Engineer: The target is an NADPH-dependent oxidoreductase from Actinomycetes, with this sequence: MPGPPHRSNHPAPQVVLIGGSLCASSRTGRLAVWCAGRCAEEGAVVTCLRGADLELPFYRPHRGDGPQRVPRIVAALARADGVVLLSPTYHGTVSGLLKNALDYANDLADAREPFLSDRPIGCVAISSGEQGAHSTLATLRTIAHALRGWPTPLGLALSGERAELDTTGAPADPRTRAALEILLDQVLVAARRRVRPTVAGARR

The starting minibinder is: MSEEEREEERVREFRRRLEELKRLAREGDPDADELFDELLEVARNSKRLRRYQPGMVVEFFRVMDELEARRS

The predicted pose of the binder on its target:
Amino acid sequence: MPGPPHRSNHPAPQVVLIGGSLCASSRTGRLAVWCAGRCAEEGAVVTCLRGADLELPFYRPHRGDGPQRVPRIVAALARADGVVLLSPTYHGTVSGLLKNALDYANDLADAREPFLSDRPIGCVAISSGEQGAHSTLATLRTIAHALRGWPTPLGLALSGERAELDTTGAPADPRTRAALEILLDQVLVAARRRVRPTVAGARR
Amino acid sequence: MSEEEREEERVREFRRRLEELKRLAREGDPDADELFDELLEVARNSKRLRRYQPGMVVEFFRVMDELEARRS
Repeated sequence: MPGPPHRSNHPAPQVVLIGGSLCASSRTGRLAVWCAGRCAEEGAVVTCLRGADLELPFYRPHRGDGPQRVPRIVAALARADGVVLLSPTYHGTVSGLLKNALDYANDLADAREPFLSDRPIGCVAISSGEQGAHSTLATLRTIAHALRGWPTPLGLALSGERAELDTTGAPADPRTRAALEILLDQVLVAARRRVRPTVAGARR
Repeated sequence: MSEEEREEERVREFRRRLEELKRLAREGDPDADELFDELLEVARNSKRLRRYQPGMVVEFFRVMDELEARRS
């Protein structure tokens, strides 16, 4: 039997990556782009949201005004088979920018798959200090769970030298790069299951 | 030996060496860094370990945090 190309008749998994920082040159934004490239190399269709993509009004539940233009993040999350959340640490937790953007997931409350139900969610926290990175990671995982998603078993809290990036936006530390690639693999394995027919499906 | 049996053996060996790594890290033994890097290469190359043993992968990367804390 020859080697196994991915010659599936099914669409590639859609992965949404969200970098919770406005600055175009931020570590969070640059890392999100690098992660998107890794997912694309593994066959995913990627949407990477960061910077201006997250400049949204404060979320307001219940609009009552009839149809409104769907924000790009809401459309992307509705289609996502997997999600990766990357946040800097501000005052011990996720950025307000990221939190506000994720509150727009309430617009999916009545969707066929509400919020982020059953999607794998990779979580990456970035901080100058170790304690802040861990507390931010814990918050990211709590948000993912509250949105009914499945945080991947591996999450990363990056601080100090471990948070440094090379000129390509990759983690400069080889151990951190390997950990992140494994985190992304956990997202992709689960995301692929959503778009492929499975043996379990045939066994009813 | 089948490919499935070889992979299962690699997983058992990884588990055994992970327990040694955790001991070396707790004791502050400088050999912990070398063993960590050896196991990192195993984890990078074993899809079965990553797919079916995610708890063990998390335990492994927690040692990275311990090694960094000891450096400071």

All structures and binding outcomes here are computer predictions, not measurements.

The first mutant makes three substitutions in the binder: D31R, D33E and E68D. What happens?

Analyst: Beforehand, D31 has no lasting contact with the target, D33 holds target R175 through a salt bridge and a backbone hydrogen bond, and E68 rests against target R162. The mutant is predicted to bind more tightly and becomes the running best. R31 stays out of the interface, E33 keeps both links to R175, and D68 forms a salt bridge with R162. The shorter acid may place its charge better, though the gain cannot be assigned to any one substitution.

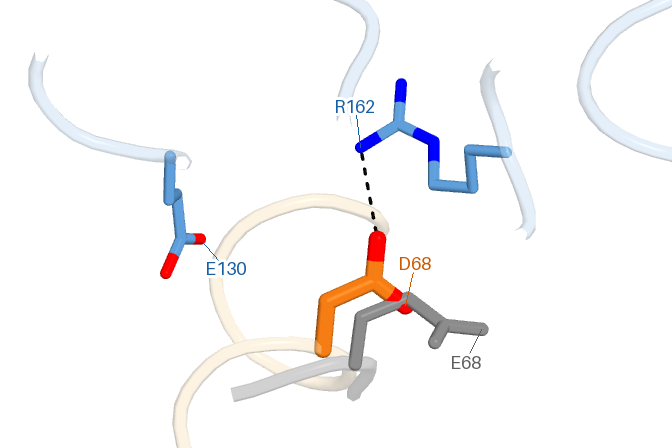
E68D near target E130 and R162, with the old side chain gray, the new one orange and target residues blue. Dashes in these pictures mark polar contacts in a single prediction; the text counts only contacts that most of the models share.

Engineer: What about E4R, in the binder's first helix?

Analyst: E4 makes no steady contact with the target. Predicted binding is essentially unchanged, so the substitution is not kept. R4 finds no partner either, which probably explains why reversing the charge matters so little.

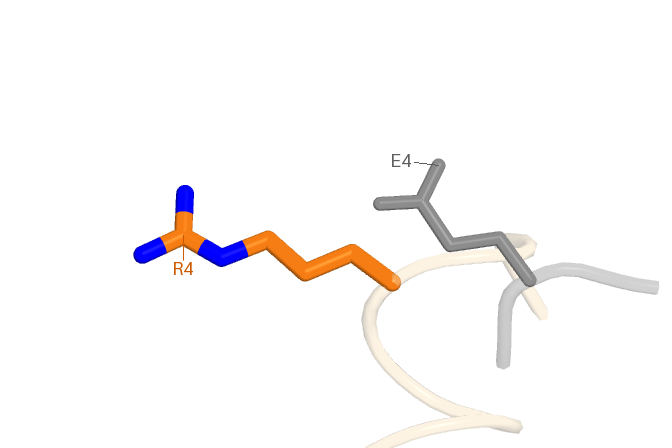
E4R, with the old binder laid onto the new pose and no target residue close enough to draw.

Engineer: How does L40Q fare together with R51I?

Analyst: L40, in helix 2, lies against target R175 and A178. R51, in helix 3, touches target V189 and sits near the like charge of R192. This pair is predicted to bind far more weakly and is dropped. Q40 and I51 still touch R175, A178 and V189 between them. Elsewhere, binder R44 gains a salt bridge with target E181, while binder D65 comes close to the acidic target E130. That repulsion, or a polar amide replacing leucine, could be costly, but the contacts do not clearly explain so large a loss.

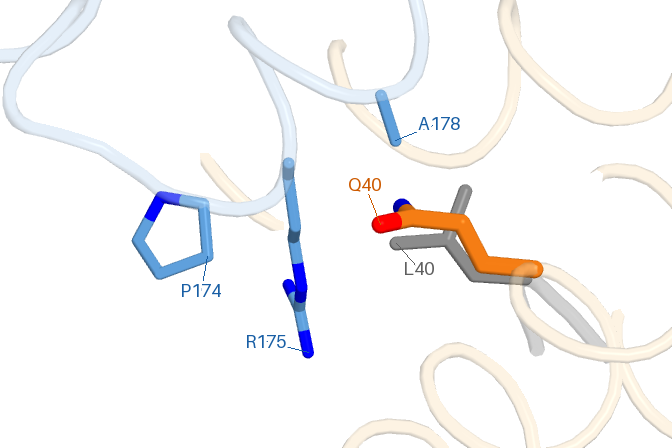
L40Q beside target P174, R175 and A178.

Engineer: And F36S with F61W?

Analyst: F36, in helix 2, leans on target R175, and F61, in helix 4, sits against the hydrophobic target residues L154, A179 and I182. The prediction is much weaker binding, and the running best stands. The mutant has no reliable placement on the target, so its contacts cannot be read. Serine may remove a useful surface and tryptophan may be too bulky, but their effects cannot be separated.

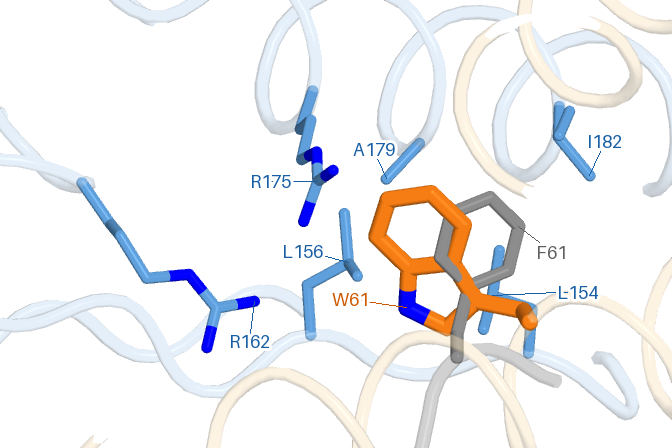
F61W among target L154, L156, R162, R175, A179 and I182.

Engineer: What does F61D do alone?

Analyst: It replaces that same ring against target L154, A179 and I182. The mutant is predicted to bind far more weakly, so F61 stays. No trustworthy pose emerges, but this time one substitution is responsible. A hydrophobic patch probably offers a small, charged aspartate nothing in exchange for the water it must shed.

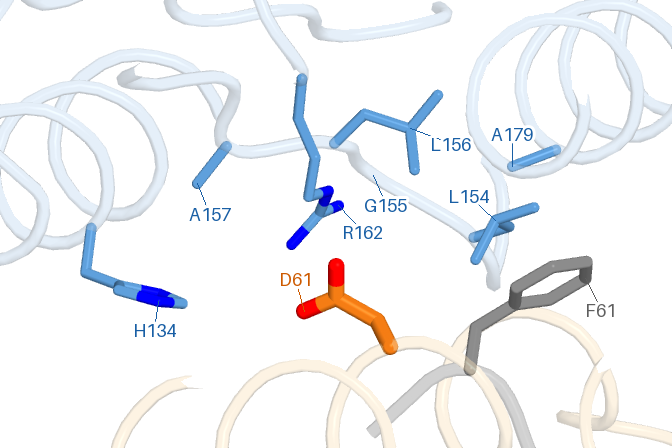
F61D laid onto the earlier design's pose, with target H134, L154, G155, L156, A157, R162 and A179.

Engineer: Suppose F36N is paired with R51M.

Analyst: In the running best, F36 contacts target R175, and R51 contacts target V189 near R192. Modelled binding is much weaker, and neither substitution is kept. The bound arrangement is too uncertain to describe. Losing the ring at 36 is a plausible cause, although R51M could contribute.

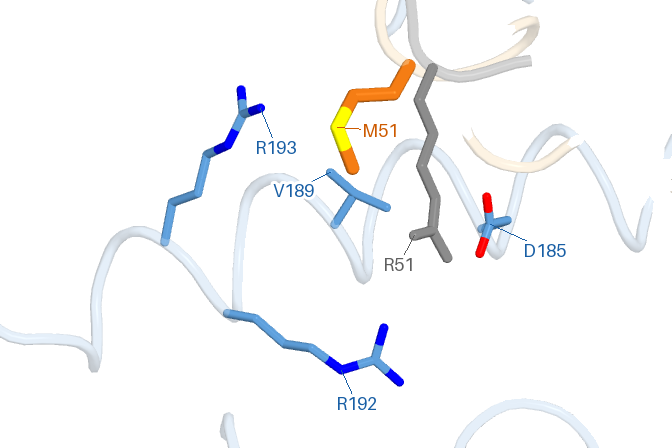
R51M with target D185, V189, R192 and R193.

Engineer: What comes of A43L, in helix 2?

Analyst: A43 only grazes target I182. With leucine there, the binder is predicted to bind more tightly, making this the new running best. L43 also just brushes I182, so the contacts show no clear cause. A larger nonpolar side chain might fill space beside the isoleucine or steady the binder's own helices.

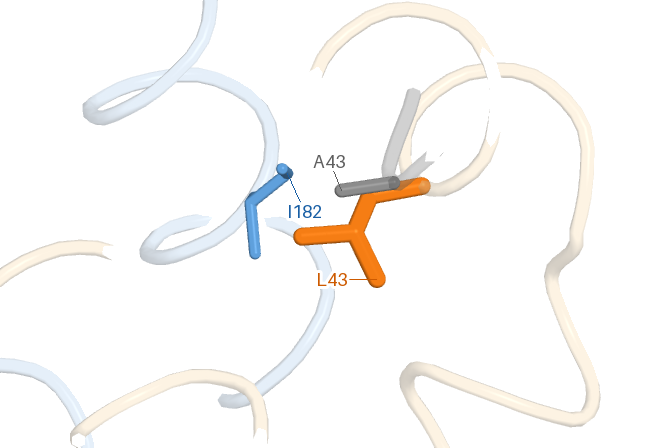
A43L next to target I182.

Engineer: How about two glutamates, F36E and M64E?

Analyst: F36 lies against target R175, and M64, in helix 4, against both R162 and R175. This mutant is predicted to bind much more weakly and is set aside. E36 does form a salt bridge with R175, but E64 touches only R175, and binder E33 loses both its salt bridge and its backbone hydrogen bond to that arginine. Arginine has a hydrocarbon stem and a flat face as well as a charge, so nonpolar cover may serve better here than additional acids.

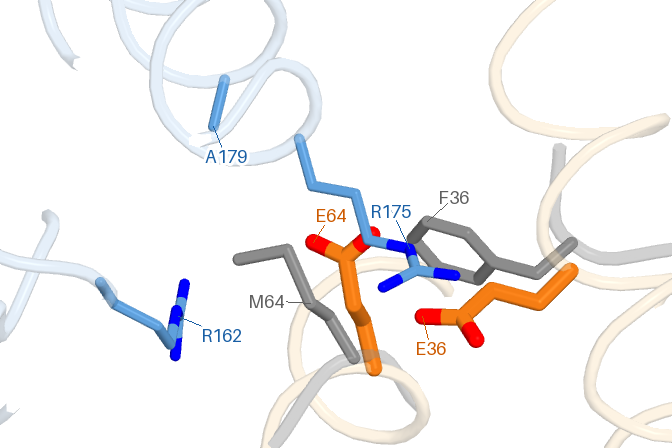
M64E and F36E with target R162, R175 and A179.

Engineer: The next mutant combines E33Q, F61N and M64F. What is the result?

Analyst: E33 has its two links to target R175, F61 covers target L154, A179 and I182, and M64 spans target R162 and R175. Binding is expected to be far weaker, leaving the running best in place. There is no dependable pose to inspect. Another polar residue at 61 fits the F61D result, but the lost charge at 33 and the rigid ring at 64 may also matter.

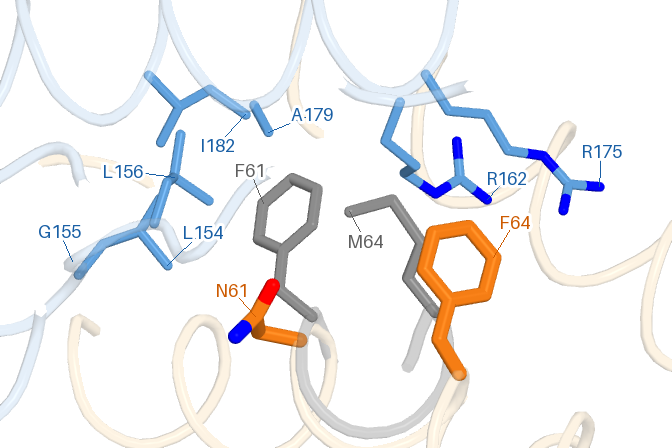
F61N and M64F laid onto the earlier design's pose, with target residues including L154, R162, R175, A179 and I182.

Engineer: And L43A, R51K and M64L together?

Analyst: L43 lightly touches target I182, R51 meets target V189 near R193, and M64 rests on target R162 and R175. The combination is predicted to bind more weakly and is not carried forward. A43 still grazes I182 and L64 retains both arginines, while K51 loses V189 and remains near R193. Binder V58 picks up target L154. Undoing the helpful A43L probably accounts for some of the decline, and the lost V189 contact may add to it.

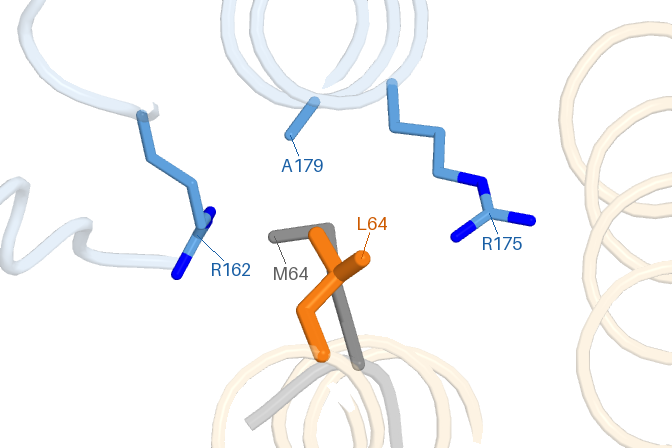
M64L with target R162, R175 and A179.

Engineer: What do L40F, R51L and M64F give?

Analyst: L40 starts against target R175 and A178, R51 against V189, and M64 against R162 and R175. Much weaker binding is predicted, so all three are discarded. The mutant cannot be placed with confidence. Two new rings around R175 might crowd it, though removing the arginine at 51 is another candidate.

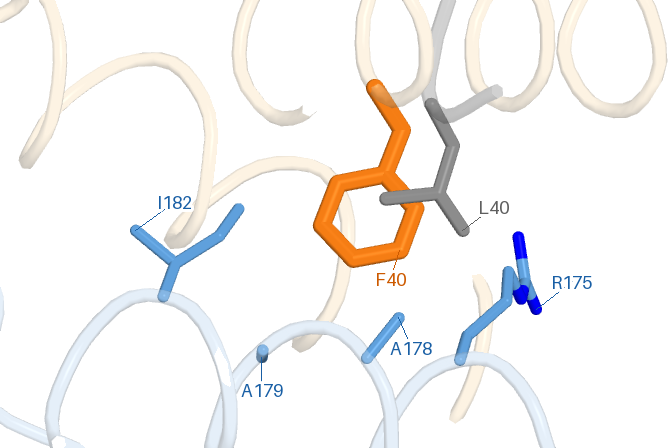
L40F with target R175, A178, A179 and I182.

Engineer: Where do R44M and R70A lead?

Analyst: R44, in helix 2, touches target A178, while R70, in helix 4, has no consistent target contact. The mutant is predicted to bind more tightly and takes over as the running best. M44 reaches I182 as well as A178, and A70 stays out of the interface. The salt bridge to target D185 also passes from binder R50 to R51. Methionine plausibly extends the hydrophobic contact, but neither substitution is tested alone.

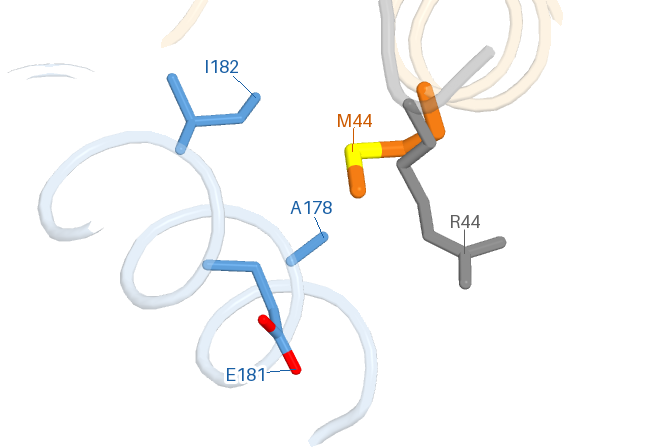
R44M beside target A178, E181 and I182.

Engineer: What is the effect of F36Y with V58I?

Analyst: F36 sits against target R175, and V58, in helix 4, against P153 in a target loop. The pair is predicted to bind far more weakly, and the running best is retained. Y36 and I58 keep those same partners, so the contacts leave the drop unexplained. One or both sites may have little room for an added hydroxyl or methyl group.

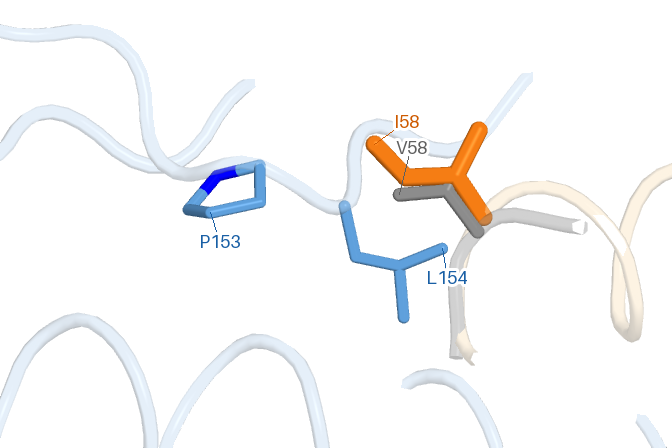
V58I beside target P153 and L154.

Engineer: And R51K by itself?

Analyst: R51 now forms a salt bridge with target D185 and touches V189, with R192 nearby. With lysine, the binder is predicted to bind more weakly, so arginine stays. K51 loses both D185 and V189 and lies near the positive R193. Since the charge is unchanged, arginine's reach and broad hydrogen-bonding group seem to be what counts.

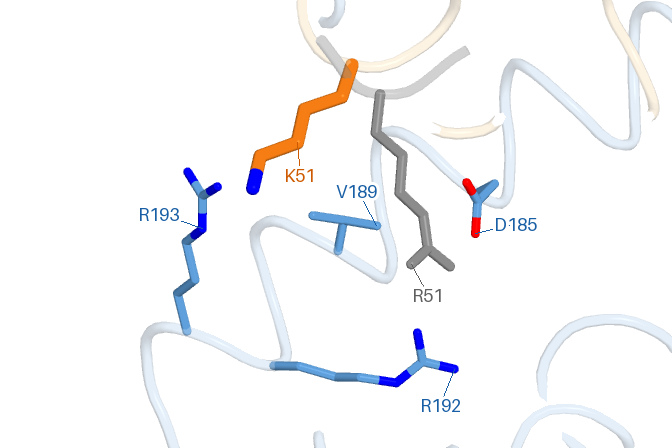
R51K with target D185, V189, R192 and R193.

Engineer: How does R51P do alongside V58L?

Analyst: R51 again starts with target D185 and V189, and V58 with target P153. Computed binding is far weaker, and the mutant is rejected. P51 only skims V189, and L58 scarcely reaches P153. Binder R50 recovers the D185 salt bridge, binder D65 pairs with target R162, and binder R71 is no longer close to that arginine, yet these changes do not compensate. Proline may distort helix 3, and leucine may fit P153 less well than valine.

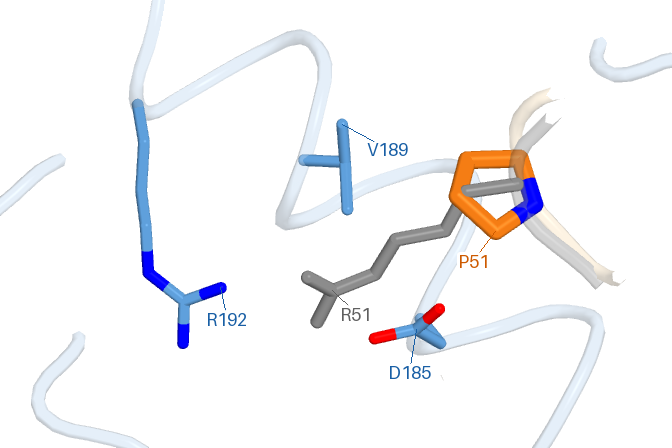
R51P with target D185, V189 and R192.

Engineer: Which design is best overall?

Analyst: It is the one carrying D31R, D33E, A43L, R44M, E68D and R70A. It is predicted to bind far more tightly than the start, with a confidently modelled interface. Its sequence is: MSEEEREEERVREFRRRLEELKRLAREGDPRAEELFDELLEVLMNSKRLRRYQPGMVVEFFRVMDELDAARS

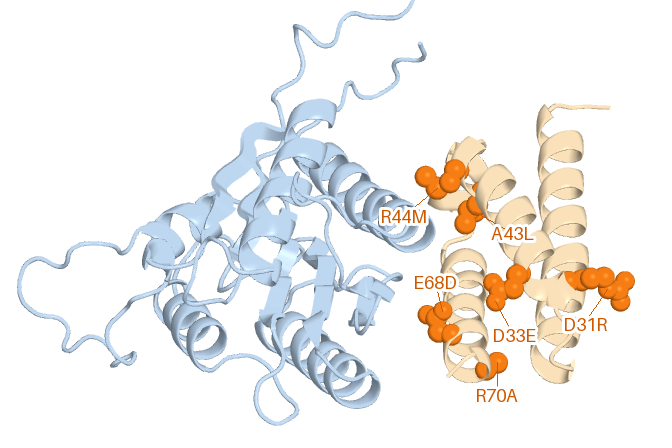
The final complex, with the target pale blue, the binder pale orange and side chains that differ from the start as orange spheres.

Engineer: So what does this target want from a binder?

Analyst: The predictions favor a closely fitted nonpolar center. Binder F61 covers target L154, A179 and I182, while L43 and M44 add contact at I182. Binder F36, L40 and M64 surround target R175, and P54 and V58 meet target P153. The evidence is most direct for F61 and L43, since positions 36, 40, 44, 58 and 64 change only in combinations and P54 is never varied.

Around that center, the predictions favor well-placed charges: acids at binder 33 and 37 for target R175, aspartate at 68 for target R162, and arginine rather than lysine at 51 for target D185 and V189.

They argue against polar or charged residues in the center, even where a new salt bridge can form, and against assuming that a larger side chain fits better. Every mutant that replaces F36, L40, V58 or F61 is predicted to bind far more weakly, so those side chains are best preserved.